Designing a minibinder for a Pseudidiomarina N-acetyltransferase

A tyrosine on one helix of this Pseudidiomarina N-acetyltransferase meets several residues of the starting binder, a 64-residue protein that presents a loop between two helices. All structures and binding changes here come from a computational model assessing predicted interfaces, not from measurement.

Target sequence: MQTDLTIRQARAADVPQLEALERNTYALEGYPSALFYQAIAQWPEFTIVATKSNRVLGYLLAAPGTNSELWIMSLLIDSMARGQGIGAVLVKHLINHISQSPSKFKHLKLSVSPTNLAAIALYQKMGFSTQNQIDDFLGPGEPRLIMRY

Starting binder: MITKEEYEELKEEMDKDFDAFIDAFEKSPIDRGMSEEEKKEQKKIYKELTQKWKNKFKEKIEEN

Structure prediction before any mutation:
């Protein structure tokens, strides 16, 4: 195997590629570039990119919550990069980071669609467990499973 | 009855099938909207894998 995958903190220069990934996946529902610029400035350690030769193949965005919680807000892999386990690598990188630093976070959480069976399987494999389901968590008619590490 | 070795071999094969499923659909694990086409395809493949491995374990147990 040839090209090495690099996992690193996102930079402002990455934001155009992050926006492109969001737009290609979610169209008008994608996160705006302003969110990424803000997150990188405020929480530089919680926007993580997977790259090969400066091409962003996927990213993870996390943000602090209340009650010493850190929430994974987005985990998105380029469709051309699927089948390489990049999602698992990004999640593991975050888990290792928060376990090794003087972190204030007691829990790592996320929400996932109850119908996204592949994602649920990924998170269970990574050590997350389902806590509960919240109807309308992302708005009316948007039920989500809440999972915790 | 199934031996521990036979169980572990079947489980390893099953795990590879489910890993392939995970990897094939890992485009957006924090999904904020899945198309109806993707929902149908994930459900179909998951059902097929679940039934495949249910049958394989049952057959191996009945052989022993």
């Amino acid at each position: 195997m040839q090209t090495d995958l690099t996992i690193r903190q996102a930079r402002a220069a990455d934001v155009p590629q992050l926006e492109a990934l969001e737009r290609n996946t979610y169209a008008l529902e994608g996160y705006p570039s302003a969110l990424f610029y803000q997150a990188i400035a405020q929480w530089p350690e919680f926007t993580i990119v997977a790259t090969k030769s400066n091409r962003v193949l996927g990213y993870l965005l996390a943000a602090p919550g209340t009650n010493s919680e850190l929430w994974i807000m987005s985990l998105l892999i380029d469709s051309m990069a699927r089948g390489q386990g990049i999602g698992a690598v990004l999640v593991k990188h975050l888990i290792n980071h928060i376990s090794q630093s003087p972190s204030k976070f007691k829990h790592l959480k996320l929400s996932v669609s109850p119908t996204n069976l592949a994602a649920i399987a990924l998170y269970q494999k990574m050590g997350f467990s389902t806590q509960n389901q919240i109807d309308d968590f992302l708005g009316p008619g948007e039920p989500r499973l809440i999972m915790r590490y | 009855m199934i031996t521990k070795e036979e169980y572990e071999e079947l489980k390893e094969e099953m795990d590879k099938d489910f890993d392939a499923f995970i990897d094939a659909f890992e485009k957006s694990p924090i999904d904020r909207g899945m198309s109806e086409e993707e929902k149908k395809e994930q459900k179909k493949i998951y059902k097929e894998l679940t039934q495949k491995w249910k049958n394989k374990f049952k057959e191996k147990i009945e052989e022993n």

Substitutions are always in the binder, and each mutant is compared with the running best, initially the starting design.

Problem: What does F25→A/P29→Y/R32→F do in the loop?

Solution: It is predicted to destabilize the complex, and no reliable pose emerges. Originally, F25 rests on target A118, P29 on target L75, L122 and Y123, and R32 forms a salt bridge with target E22. Any of the three changes could be responsible.

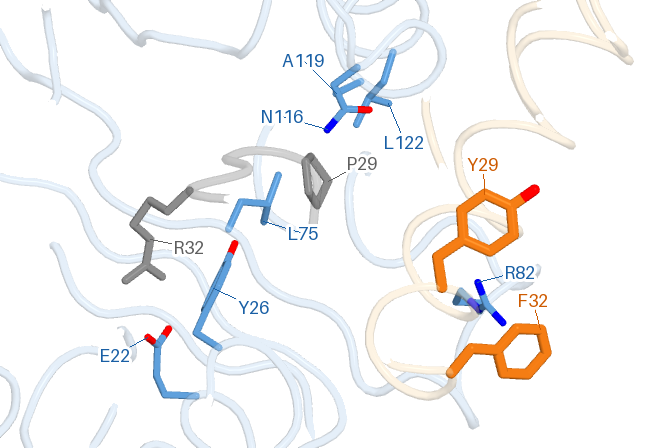
R32→F and P29→Y, overlaid on the earlier pose near target E22, Y26 and L75, with old side chains gray, new ones orange and target residues blue. Throughout, dashed lines are the polar contacts of just the one model drawn; some don't hold up in repeat predictions, and the text doesn't count them.

Problem: How does the loop mutant E26→P/K27→N/I30→P fare?

Solution: Predicted to stabilize the complex, it becomes the running best. Position 26 moves from target G87 to R82, N27 makes only glancing contacts, and P30 lies against target Y31 and S74. Neighboring P29 gains backbone hydrogen bonds to target S74 and L75. The prolines may stiffen the loop helpfully, though neither is tested alone here.

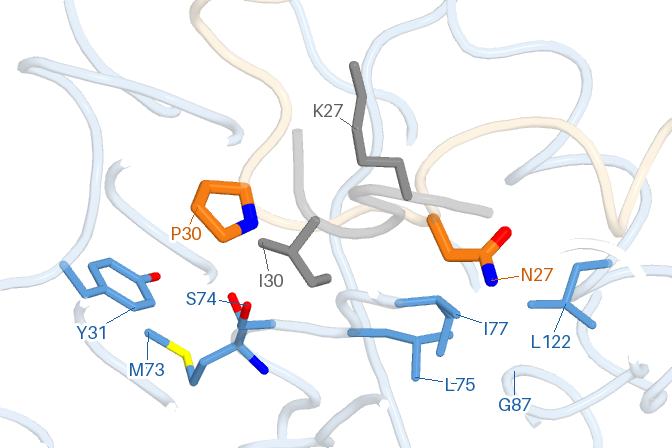
I30→P and K27→N near target Y31, S74 and L75, with the old binder overlaid on the new pose.

Problem: What follows from Q42→Y in the second helix?

Solution: Strong destabilization is predicted, with no dependable pose. Q42 hydrogen-bonds to target N116 and the backbone of L117 and A118, which an aromatic ring probably cannot reproduce.

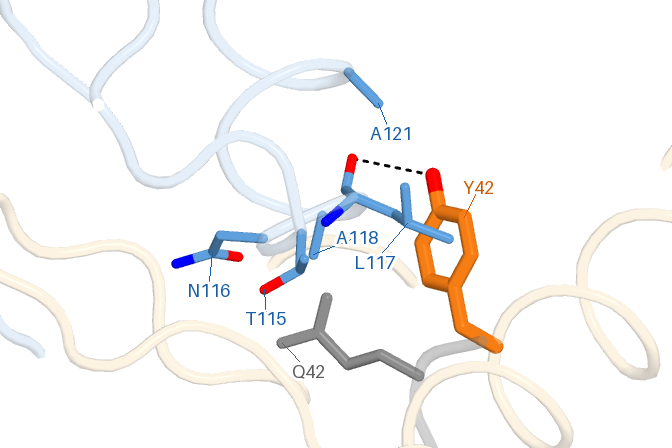
Q42→Y near target N116, L117 and A118.

Problem: What about Q42→N?

Solution: This too is predicted to destabilize the complex greatly, leaving the pose uncertain. Asparagine keeps the amide but is one carbon shorter, so reach appears to matter as well as chemistry.

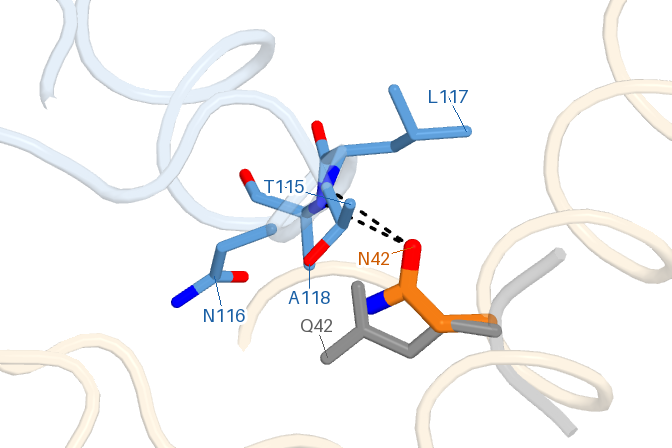
Q42→N beside target T115 through A118.

Problem: How does P29→S affect the loop?

Solution: The model predicts a more stable complex, and S29 is carried forward. Proline lies along target I72, M73 and S74. Serine keeps a backbone bond to target S74, bonds to the backbone of target S111 and touches target Y123. A small polar residue may suit these strands.

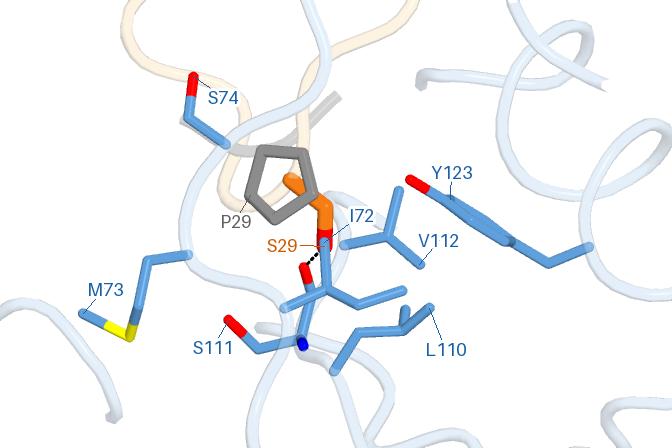
P29→S among target S74, S111 and Y123.

Problem: What happens with S28→L/M34→N/K54→R, spanning the loop and second helix?

Solution: The trio is predicted to stabilize the complex and joins the running best. Position 28 exchanges a hydrogen bond to target Y26 for packing against target L75, A118, A119 and L122. N34 hydrogen-bonds to target T115, which methionine only touched. Position 54 has no lasting contact either way. Burying leucine is a plausible, though unisolated, cause.

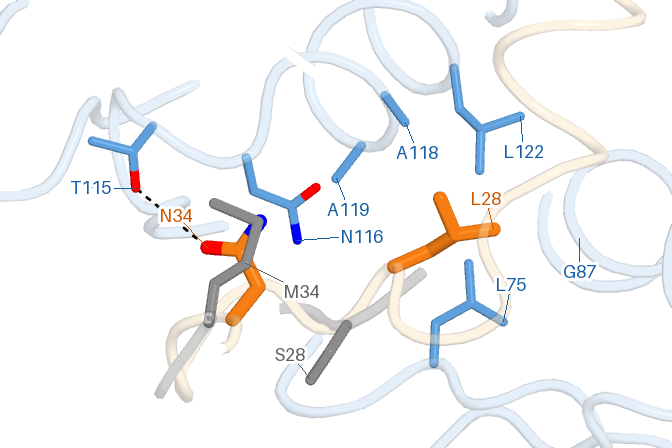
S28→L and M34→N near target L75, T115 and L122.

Problem: What does P26→E do in the loop?

Solution: It is predicted to destabilize the complex sharply. Glutamate keeps proline's contacts with target I77, S79 and R82 and even adds a salt bridge to that arginine, while N34 loses a bond to target T115. Proline's rigidity may be worth more than the charge pair.

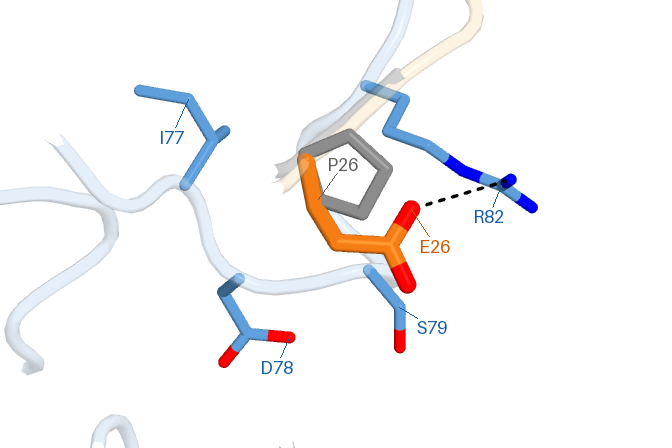
P26→E beside target I77, S79 and R82.

Problem: How does D23→W in the first helix fare?

Solution: A large loss of stability is predicted. Aspartate hydrogen-bonds to the backbone of target G85, whereas tryptophan merely lies against it, and P26 loses contact with target R82. This glycine-rich target loop may prefer a small polar partner.

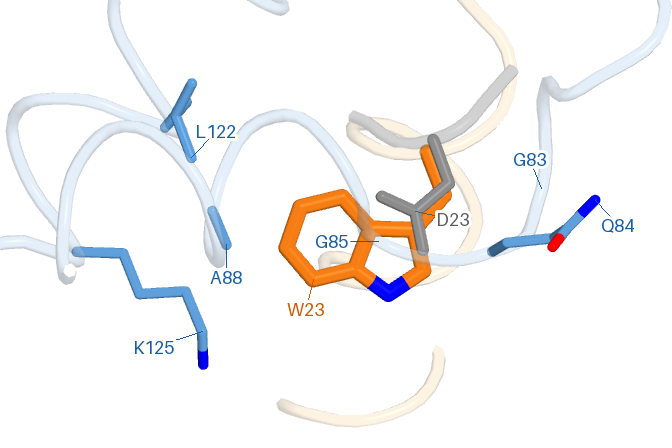
D23→W near target G83 and G85.

Problem: What is the effect of D31→G in the loop?

Solution: It is predicted to stabilize the complex and is kept. Aspartate's hydrogen bonds to target Y31, S111 and M73 give way to a backbone pairing with target S111, while the bond to target R144 remains. Glycine perhaps lets the loop settle closer to the strand.

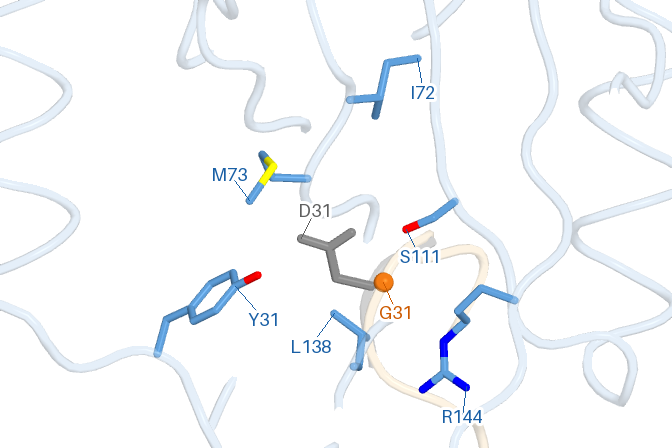
D31→G near target M73, S111 and R144.

Problem: What does P30→S/G31→V/K43→L do to the loop and second helix?

Solution: The predicted complex is far less stable. S30 adds hydrogen bonds but gives up proline's packing on target I72, M73, S74 and Y123. V31 loses the pairing with target S111. L43 settles against target L117, which lysine only grazes, evidently without compensating.

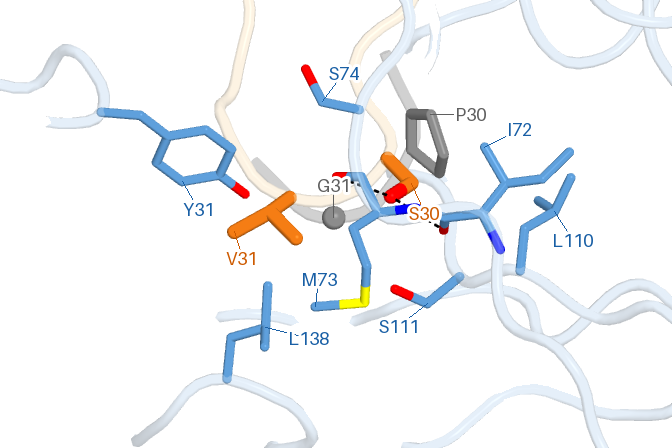
P30→S and G31→V near target I72, M73 and S111.

Problem: How does F21→Y/F25→M/L28→Y, in the first helix and loop, compare?

Solution: It is predicted to destabilize the complex markedly. Y21 loses target L117, while M25 still touches target A118. Y28 extends to target I77 and G87 as P26 loses packing on target I77 and S79, so the larger ring may crowd its neighbor.

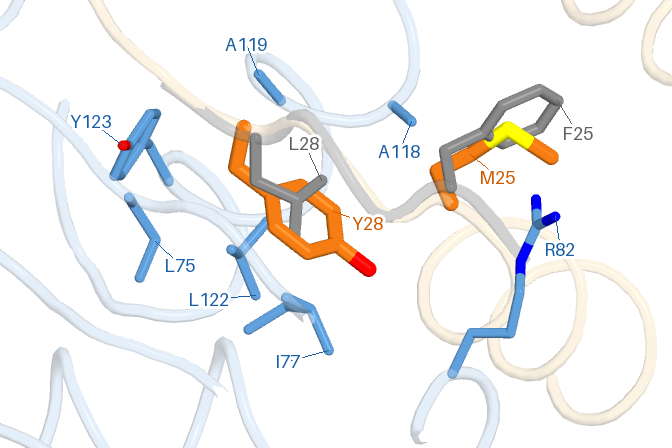
L28→Y and F25→M near target L75, I77 and A118.

Problem: What about D23→H/N27→L/G31→D, in the same two segments?

Solution: Severe destabilization is predicted, with no trustworthy pose. Leucine cannot make N27's side-chain hydrogen bond to target Y26, histidine adds bulk beside target G83, and aspartate reverses an earlier gain. Their shares cannot be separated.

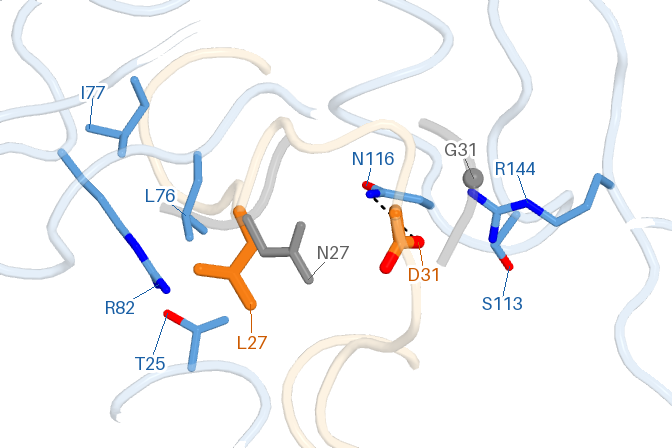
N27→L and G31→D near target T25, L76 and R144.

Problem: What does P26→D do in the loop?

Solution: The complex is predicted to be destabilized. Aspartate retains the contacts with target I77, S79 and R82, so contacts do not explain the loss. Added flexibility might.

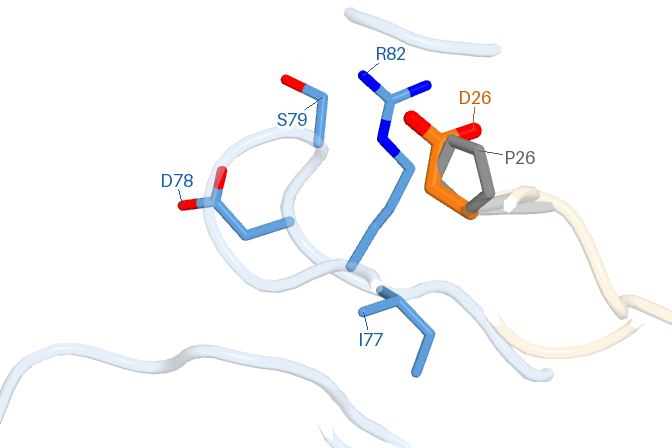
P26→D beside target I77, S79 and R82.

Problem: How does the loop mutant P30→I/G31→R/N34→D fare?

Solution: The model predicts heavy destabilization. R31 gains a salt bridge to target E22 but loses the backbone pairing with target S111. I30 misses proline's contacts with target L110 and Y123, and D34 bonds to target S113 instead of T115. The new bonds seem not to repay the rearrangement.

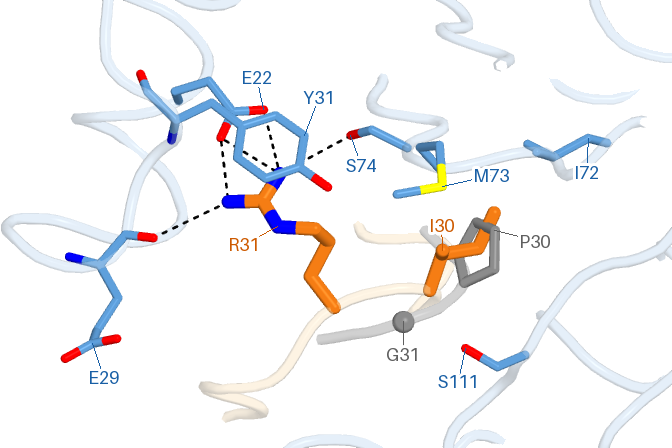
P30→I and G31→R near target E22, S74 and S111.

Problem: What does the loop substitution R32→F do alone?

Solution: It is predicted to destabilize the complex. Phenylalanine still packs against target Y26 and Y31 but forfeits the salt bridge to target E22 and the hydrogen bond to target S74. Arginine probably fits because it offers both a packing surface and a charge.

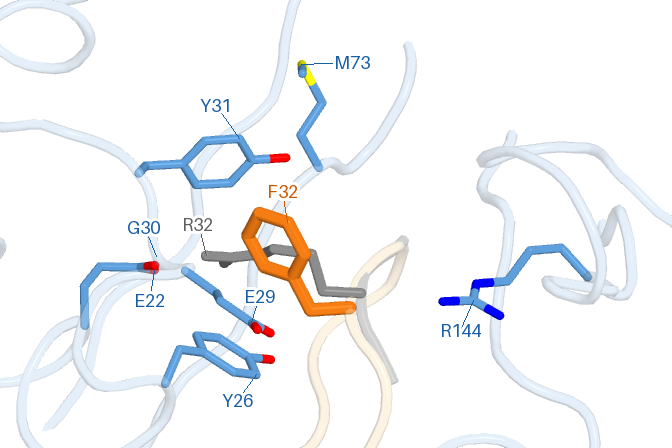
R32→F among target E22, Y26 and Y31.

Problem: What follows from F21→W/N27→D/Y46→F, across both helices and the loop?

Solution: Predicted stability drops steeply. W21 and D27 largely preserve the old contacts, but F46 no longer holds target L117, and N34 loses a bond to target T115. The contacts single out no clear cause.

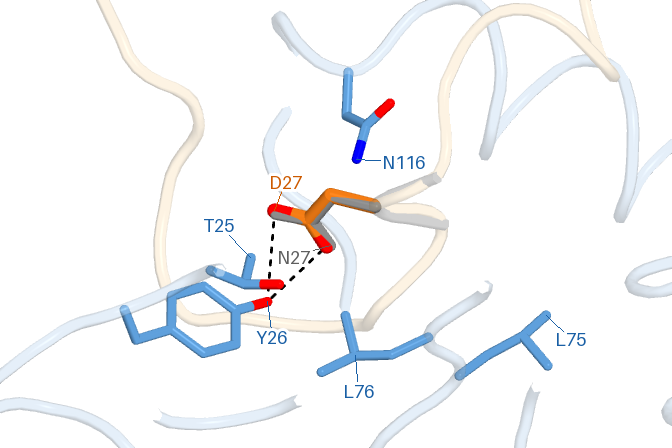
N27→D near target T25, Y26 and L76.

Problem: How does Q42→Y in the second helix fare with the present loop?

Solution: Again it is predicted to destabilize the complex greatly, with no reliable pose. Glutamine's bonds to target N116, L117 and A118 appear to matter with either loop.

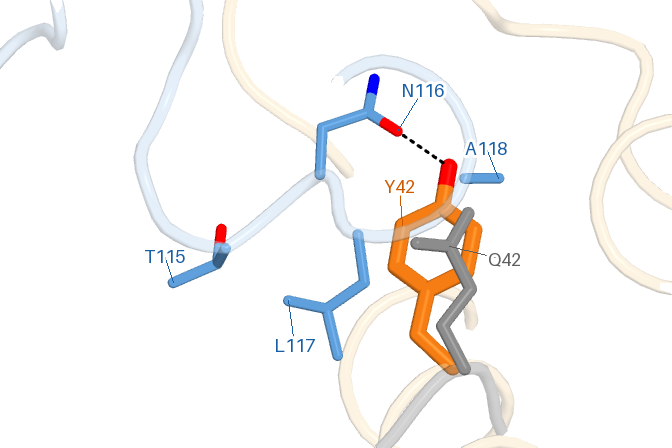
Q42→Y beside target T115 through A118.

Problem: And P26→E, now that the loop carries G31?

Solution: Destabilization is predicted, though less than before. Glutamate keeps proline's contacts and adds a hydrogen bond to the backbone of target S79. Once more, lost rigidity is a plausible reason.

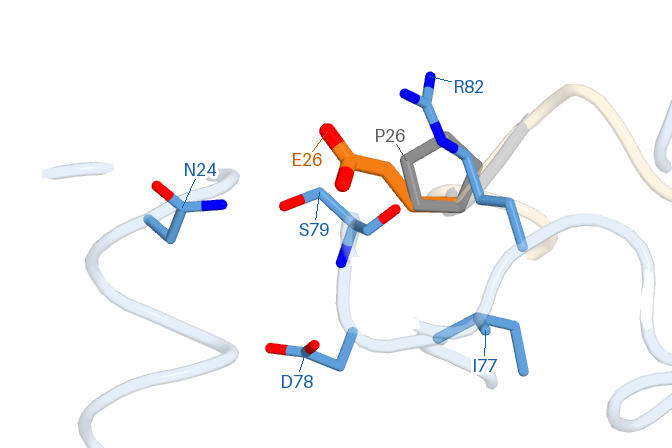
P26→E near target I77, S79 and R82.

Problem: What does F21→L do in the first helix?

Solution: It is predicted to destabilize the complex substantially. The pose shifts, and position 21 leaves target L117 and A118 for L122. Binder D15 replaces D19 as the partner of target K125, and D23 loses its backbone bond to target G83. The phenyl ring may hold this helix in register.

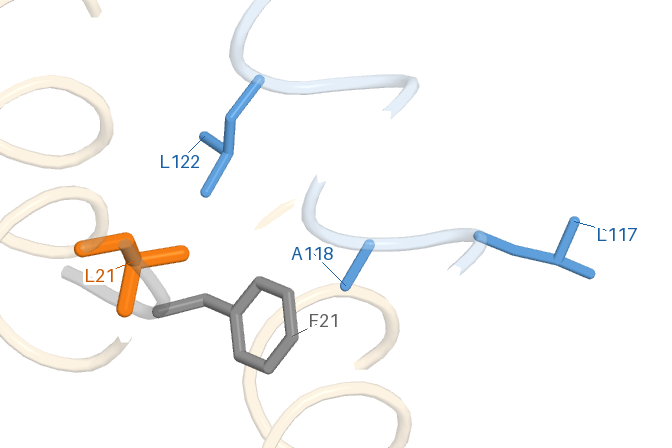
F21→L near target L117, A118 and L122.

The best design overall carries E26→P/K27→N/S28→L/P29→S/I30→P/D31→G/M34→N/K54→R. It is predicted to form a far more stable complex than the start, with a confidently modelled interface.

Final binder: MITKEEYEELKEEMDKDFDAFIDAFPNLSPGRGNSEEEKKEQKKIYKELTQKWRNKFKEKIEEN

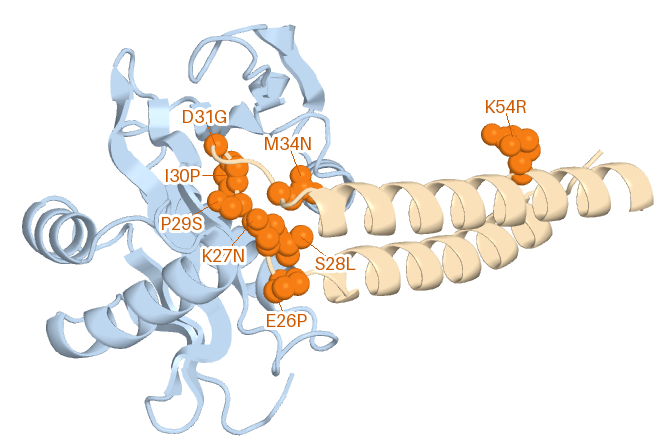
The final complex, with the target pale blue, the binder pale orange and side chains that differ from the start as orange spheres.

The predictions favor a binder loop whose backbone bonds to target I77, L75 and S111, with rigid proline at 26, small polar serine at 29 and glycine at 31. Leucine at 28 and proline at 30 supply compact nonpolar packing, and asparagines at 27 and 34 bond to target Y26 and T115, although these four are tested only in combinations. Arginine at 32 pairs with target E22. On the helices, the model favors phenylalanine at 21 against target L117 and A118, aspartate at 23 beside target G83, and glutamine at 42 reaching target N116.

The predictions disfavor acidic residues at 26, bulk at 23, aspartate at 31, phenylalanine at 32, leucine at 21, and a shorter or aromatic side chain at 42. An extra salt bridge or hydrogen bond is no guarantee of a gain, and preserving the loop's fit appears to count for more.